Side chains at the interface of a minibinder and a MarR family regulator

The target is a MarR family transcriptional regulator for hemolysin, from Nitrobacteraceae: MPPSQSHIHAEIGRLITRLGRIWRRESDQALSDHGLSYATAIPLLVLSRQGENVRQGVLADELGIEGPSLVRLIDLLESEGLVERREDPTDRRAKTLHLTVSGEAKVEETNRVLRRVRASLLKDIGSEELAVTFETLQRIEQRASRLQHAKSVQGKTPAGKTPAGKTAADKTAAEAR

The starting minibinder has 63 residues: SGRFRRIERFAFREARDRVRGAGERLRARLEAGEITEAEYSRLFAEEVAEIQRQIAEFLRASQ

Here is the predicted structure of the unmutated complex.
């Protein structure tokens, strides 16, 4: 029997939240099983999207991490031969980041692993069902965004909070999926 | 030194494009059932290694 509308309304938020956790867990496990760490794979995907001459501060902002943690991450990536630092020709104190050939290869491997996770989780679900589900989720997301914007407009009070959002790492992982 | 850095940036862009192209071709074969995951990994690693060798030789010849 199809579920009632009142049941759907009561449970859909919980279902979305639980699926988000499962999807993230399956992705992290798959990366680990292929010798990829989430901590290194996601920064490489961010660098791949940003292109050439990426300033370290941009990467930190995208990943939602502080400078000292970023420095340790870049050191690790460089020690593994995945990233190179170069001096910014306009400011010798600034460094820019570039993927190596090995780094680009790691990005492709990461994307392949994440594509398999998607294929596994969506197996045997019809394309029409997926299209309707996707559109429905987009409409919910757009509604939530409009509600948040309305609060920001009303919230000309001095004490408004910055809305909570996904970290750059989470966004990159979701986009890679 | 300025000319070499421009040559180096060109070589890295070409290498990137070639690595991505290799991944795309091998992925199509994997999705078509022509190769296994293990074969994908081996063939991709072989293509990457060859790209690296060619880039290194090109840069040496350009110094």
């Amino acid at each position: 029997m199809p579920p009632s509308q009142s049941h759907i309304h009561a449970e859909i938020g919980r279902l979305i939240t639980r699926l988000g956790r499962i999807w993230r867990r399956e992705s992290d496990q798959a990366l680990s099983d292929h010798g990829l760490s989430y901590a290194t794979a996601i920064p490489l995907l961010v660098l791949s999207r940003q292109g050439e001459n990426v300033r370290q501060g941009v990467l930190a902002d995208e990943l939602g991490i502080e400078g000292p943690s970023l420095v340790r991450l870049i050191d690790l990536l460089e020690s593994e031969g995945l990233v190179e630092r170069r001096e910014d020709p306009t400011d010798r104190r600034a460094k820019t980041l570039h993927l190596t050939v090995s780094g680009e290869a790691k990005v492709e491997e990461t994307n392949r692993v994440l594509r398999r996770v998607r294929a596994s989780l969506l197996k045997d679900i019809g394309s029409e069902e997926l299209a309707v589900t996707f559109e429905t989720l987009q409409r919910i997301e757009q509604r939530a965004s409009r509600l948040q914007h309305a609060k920001s407009v009303q919230g000309k009070t001095p004490a408004g909070k910055t809305p909570a959002g996904k970290t750059a790492a989470d966004k990159t992982a979701a986009e890679a999926r | 030194s300025g000319r070499f850095r421009r040559i180096e940036r060109f070589a890295f862009r070409e290498a990137r494009d070639r690595v991505r192209g290799a991944g795309e071709r091998l992925r199509a074969r994997l999705e078509a059932g022509e190769i296994t995951e293990a074969e994908y990994s081996r063939l991709f690693a072989e293509e990457v290694a060859e790209i690296q060798r060619q880039i290194a030789e090109f840069l040496r010849a350009s110094q």

The site centres on a target helix that presents V101, S102 and A105, the acidic E104, E108 and E109, and the basic R112, R115 and R116. Target H34, E52, R86, L99 and T100 lie around it. Two binder helices face the site, the first carrying R16, V19, R20 and R27, the second E37, Y40, F44, V48 and Q52.

All structures and outcomes here are computed predictions that only experiments could confirm. Each mutant is built on and compared with the baseline, the best design so far.

What happens with A15L and F44H? Binder A15, in the first helix, grazes target V101, while F44 rests on target A105 and E108. The mutant ranks far worse and has no reliable predicted pose. A polar histidine may suit the surface around A105 poorly, though the larger leucine could also contribute.

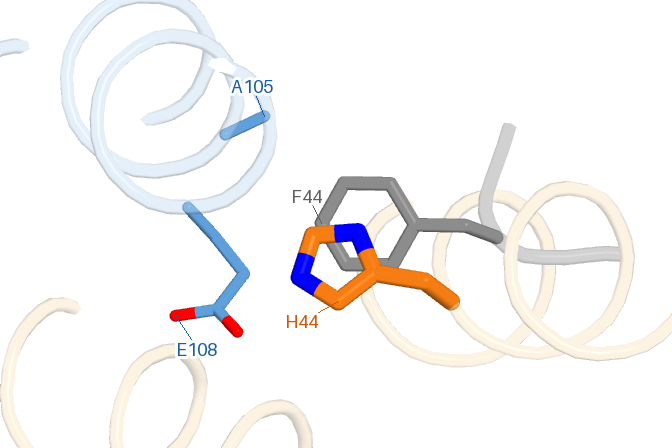
Binder F44H beside target A105 and E108, with the old side chain gray, the new one orange and the target's residues blue. Dashes in these pictures mark polar contacts in a single prediction; a bond that most other predictions lack is treated as absent in the text.

How do V19N and Y40W fare? Binder V19 sits against target E104 and A105, and Y40 against target R112. The result is far worse, with no dependable placement of the binder. Asparagine may spoil a nonpolar contact, or tryptophan may be too bulky.

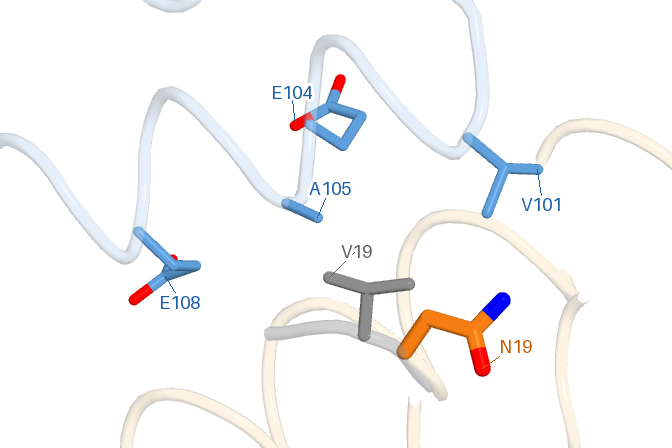
Binder V19N, laid onto the baseline's pose, with target V101, E104, A105 and E108.

What about R9E with F44R? Binder R9, in the first helix, has no consistent partner, whereas F44 covers target A105 and E108. This pair ranks far worse and leaves the binding mode uncertain. Despite the acids nearby, arginine may be a poor replacement for a nonpolar side chain lying over alanine, though R9E could share the blame.

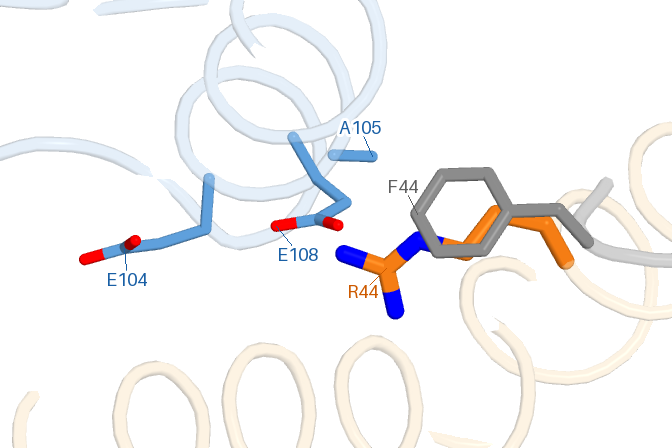
Binder F44R with target E104, A105 and E108.

What follows from V19Y, E37W and Y40Q? Binder V19 touches target E104 and A105, E37 forms salt bridges with target R112 and R116, and Y40 leans on R112. The ranking is far worse, and no convincing complex emerges. Losing the acid and crowding position 19 are both plausible causes.

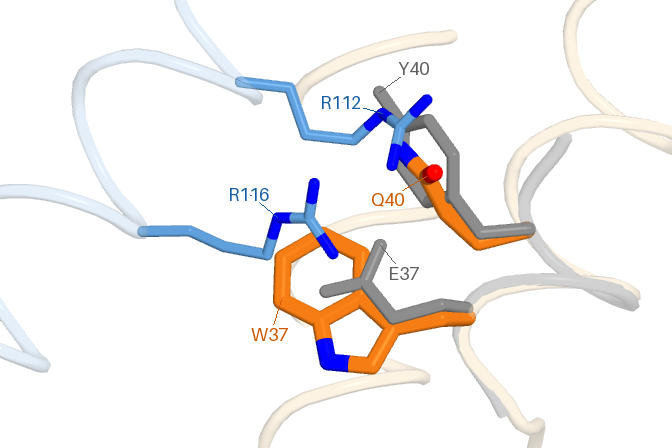
Binder E37W and Y40Q, superimposed on the baseline's pose, with target R112 and R116.

Where do E37D, Y40F and Q52L leave the design? Binder E37 and Y40 engage the target arginines, while Q52 lies on target V101 and hydrogen-bonds to S102. The mutant ranks worse, without a trustworthy pose. Aspartate has a shorter reach, and the other two substitutions remove hydrogen-bonding groups, any of which might matter.

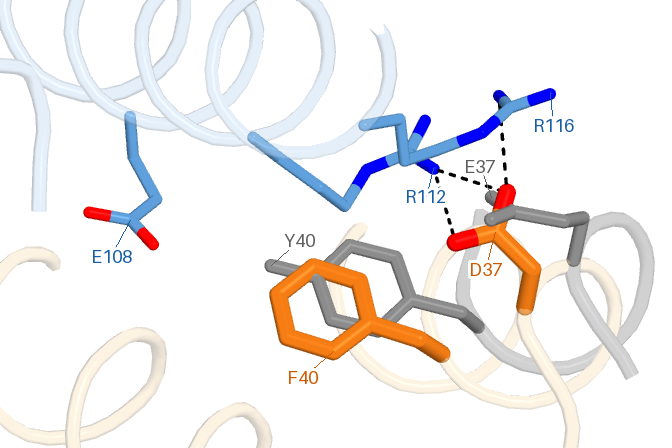
Binder E37D and Y40F with target E108, R112 and R116.

How does V19R combine with F44Y? Both original binder residues touch target A105, with V19 also meeting E104 and F44 meeting E108. The combination ranks far worse and cannot be placed with confidence. Added polarity and bulk around the target alanine may be responsible.

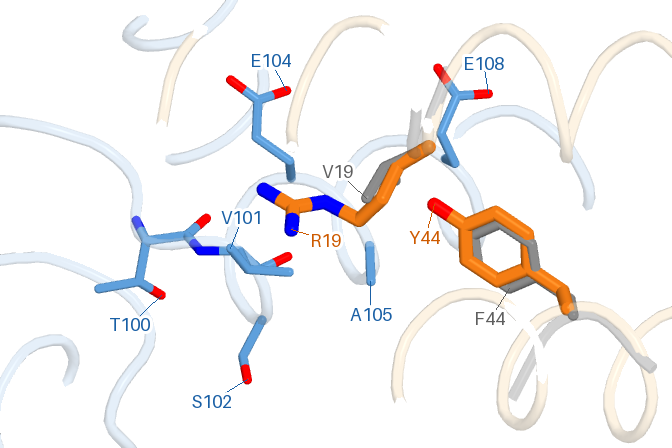
Binder V19R and F44Y, laid onto the baseline's pose, with target residues including V101, E104, A105 and E108.

What is the effect of R20G, R27K and V48S? Binder R20 hydrogen-bonds to target S48 and pairs with E104, R27 lies against the like-charged target R115, and V48 contacts target A105. This mutant ranks far worse, its position on the target unresolved. Glycine cannot form the salt bridge and tends to loosen helices, while serine offers less nonpolar surface, so several losses may add up.

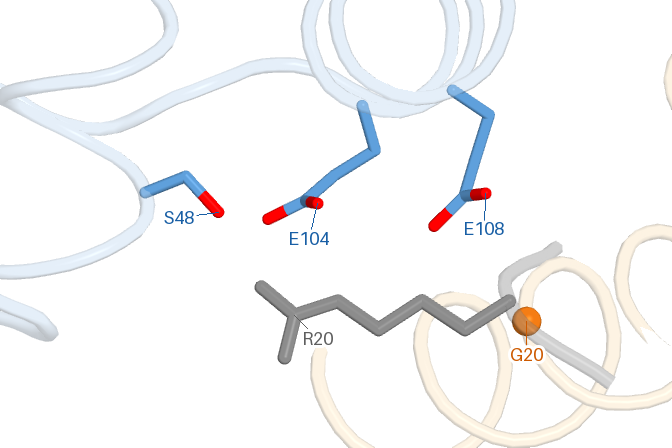
Binder R20G, overlaid on the baseline's pose, with target S48, E104 and E108.

And R20M, F44K and Q52H? These replace the binder residues that meet target S48 and E104, A105 and E108, and V101 and S102, respectively. The design ranks far worse, with no reliable contacts to inspect. Removing a charge beside E104 or adding one beside A105 could each be costly.

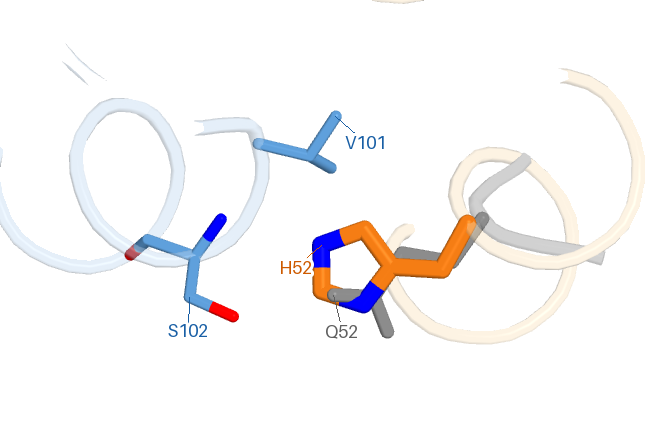
Binder Q52H, laid onto the baseline's pose, with target V101 and S102.

What do F12L, R13E and R27Y do together? Along the first binder helix, F12 rests on target R86, R13 forms a salt bridge with target E52, and R27 sits beside target R115. The mutant ranks better, and all three substitutions enter the baseline. Binder Y27 lies against target R112 and R115, L12 only brushes R86 and V101, and E13 faces the like charge of E52. Binder R16 gains contact with target L99 and a salt bridge to E104, while R20 loses its bond to target S48. Replacing repulsion at position 27 with aromatic packing is a possible benefit, though it is not tested alone.

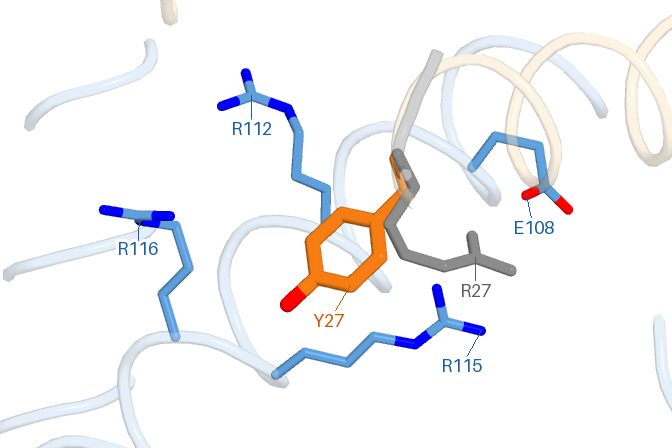
Binder R27Y with target E108, R112, R115 and R116.

How does the new baseline respond to R16F and F44M? Binder R16 touches target L99 and pairs with E104, and F44 now spans target A105, E108 and E109. The pair ranks worse. Binder F16 spreads over target L99, T100, V101 and E104, but M44 keeps only A105. Binder Y27 also loses target R115, and V48 loses A105. The missing positive charge at 16 and the packing lost elsewhere may outweigh the new ring's contacts.

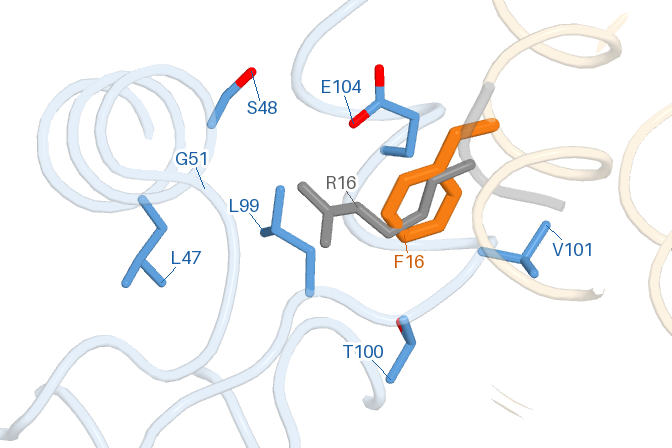
Binder R16F with target residues including L99, T100, V101 and E104.

What does F44K do alone? The binder phenylalanine lies across target A105, E108 and E109. With lysine the design ranks far worse and has no well-defined pose. This suggests that the position needs nonpolar packing more than a charge complementary to the glutamates.

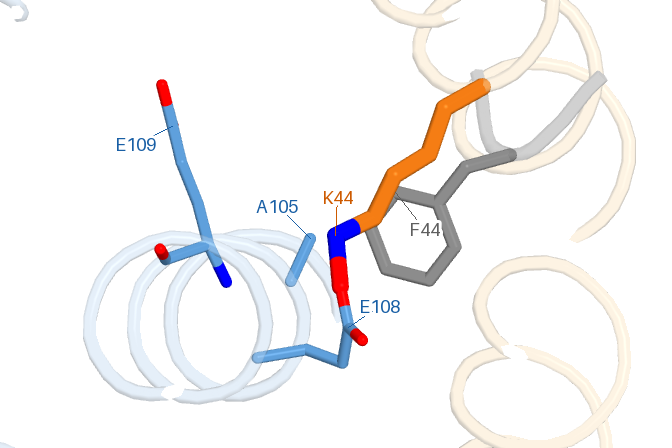
Binder F44K with target A105, E108 and E109.

Where does R9K rank? In this baseline, binder R9 forms a salt bridge with target E52. The mutant ranks about the same, so R9 stays. The lysine only skims target N53 and R86, which suggests that this salt bridge contributes little.

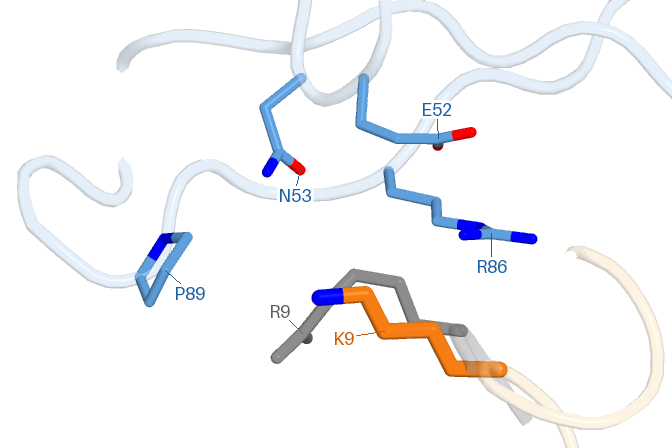
Binder R9K with target E52, N53, R86 and P89.

What comes of E13H, G23N and E37Q? Binder E13 is near target E52, G23 in the first helix grazes target E108, and E37 pairs with target R112 and R116. The outcome is far worse. Binder H13 has no steady partner, N23 rests on E108, and Q37 merely brushes target H34. Binder R20 switches its salt bridge from target E104 to E108, while R16 loses L99 and Y27 loses R115. Neutralizing position 37 is a plausible cause, though the shifts along the first helix may also count.

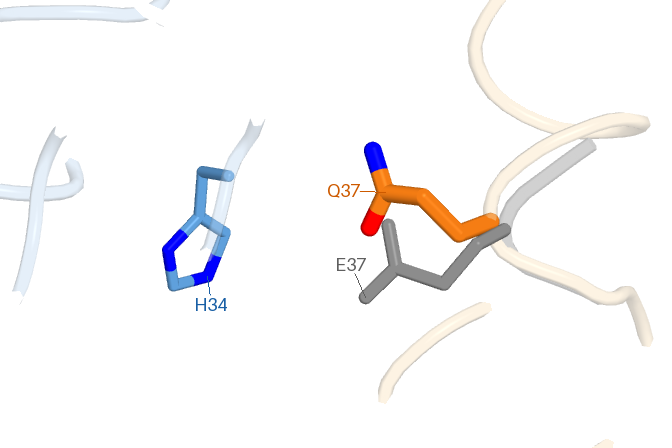
Binder E37Q with target H34, the baseline binder laid onto the mutant's pose.

How do R20N, E37Y and F44M compare with the baseline? Binder R20 pairs with target E104 and touches E108, E37 bridges target R112 and R116, and F44 covers the target's A105 patch. The mutant ranks far worse, and the complex is too uncertain to read. The loss of charge pairing on both binder helices is a reasonable explanation.

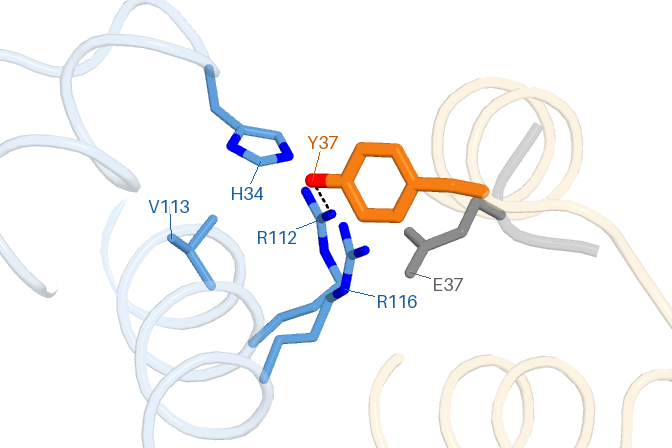
Binder E37Y with target H34, R112, V113 and R116.

What happens with E8M, V19L and V48S? Binder E8, in the first helix, has no regular contact, while both valines touch target A105 and V19 also meets E104. This mutant ranks far worse. Binder L19 keeps the same partners, M8 grazes target R86, and the new serine hardly reaches A105. Binder A15 gains target V101, but R16 loses L99 and R20 loses its salt bridge to E104. Serine may weaken the nonpolar packing, and leucine may displace the first helix.

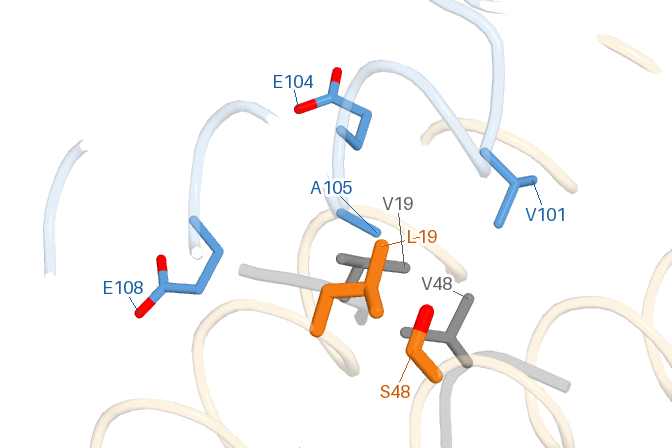
Binder V19L and V48S with target V101, E104, A105 and E108.

How does R16K fare? Binder R16 lies against target L99 and forms a salt bridge with E104. Lysine ranks better and is carried forward. It hydrogen-bonds to the backbone of target L99 and contacts V101 and E104. Its compact charged tip may fit this backbone site better than arginine's broad one.

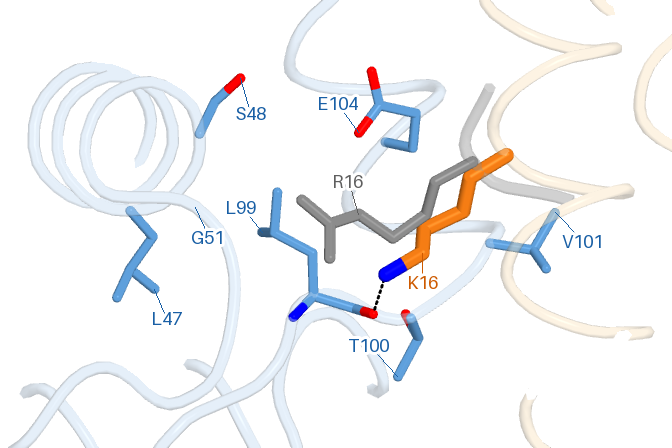
Binder R16K with target residues including L99, T100, V101 and E104.

What about F44W? Binder F44 still contacts target A105, E108 and E109. Tryptophan ranks far worse. It keeps A105 and E108 but loses E109, and binder R20, Y27 and L30 lose packing against target E108, R116 and R112, respectively. The larger ring probably pushes neighbouring parts of the interface apart.

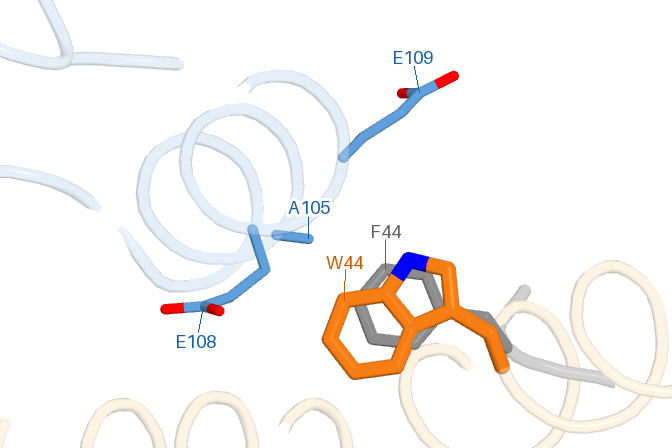
Binder F44W with target A105, E108 and E109.

Where do D17A and F44L rank? Binder D17, in the first helix, has no steady target partner, and F44 covers the same three target residues. The pair ranks better and joins the baseline. Binder A17 stays out of contact, and L44 rests on target E109 alone. Binder Y40 now also touches E109 and S41 hydrogen-bonds to it, although K16 loses target V101 and Y27 loses R116. Leucine may let the second helix settle closer, and alanine may stabilize the first, but their effects cannot be separated.

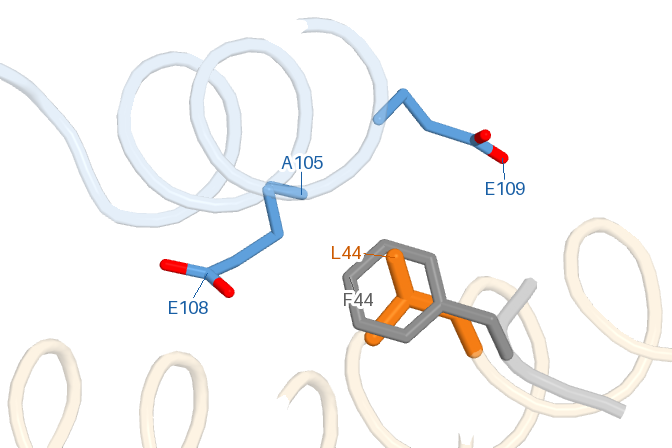
Binder F44L with target A105, E108 and E109.

The best design overall carries F12L, R13E, R16K, D17A, R27Y and F44L. It ranks far better than the start and has a confidently predicted interface.

Its sequence is: SGRFRRIERFALEEAKARVRGAGERLYARLEAGEITEAEYSRLLAEEVAEIQRQIAEFLRASQ

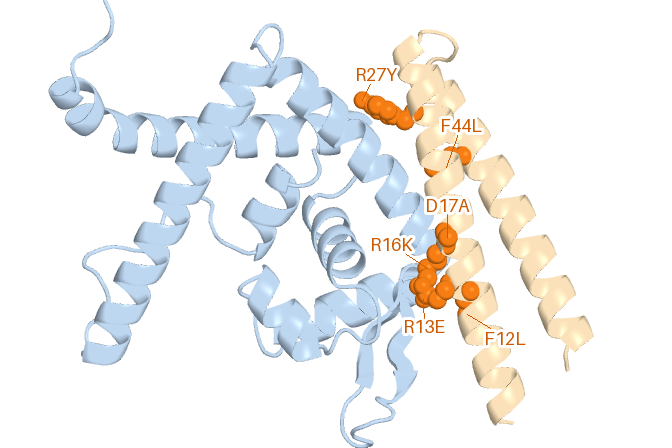
The whole final complex, with the target pale blue, the binder pale orange and side chains that differ from the start as orange spheres.

On the binder's first helix, the predictions favor lysine at 16 for the backbone of target L99, a compact valine at 19 beside A105, arginine at 20 for E104, and tyrosine at 27 against R112 and R115. On the second, they favor glutamate at 37 for target R112 and R116, tyrosine at 40 and serine at 41 for E109 and R112, valine at 48 on A105, and glutamine at 52 for V101 and S102. Most of these preferences are inferred from modelled contacts and combined substitutions. Salt bridges to target E52 appear dispensable.

At binder position 44, the predictions favor leucine or phenylalanine, and disfavor both lysine and the bulkier tryptophan. More tentatively, they argue against polar replacements for the binder valines around target A105, and against removing the charges at binder positions 20 and 37.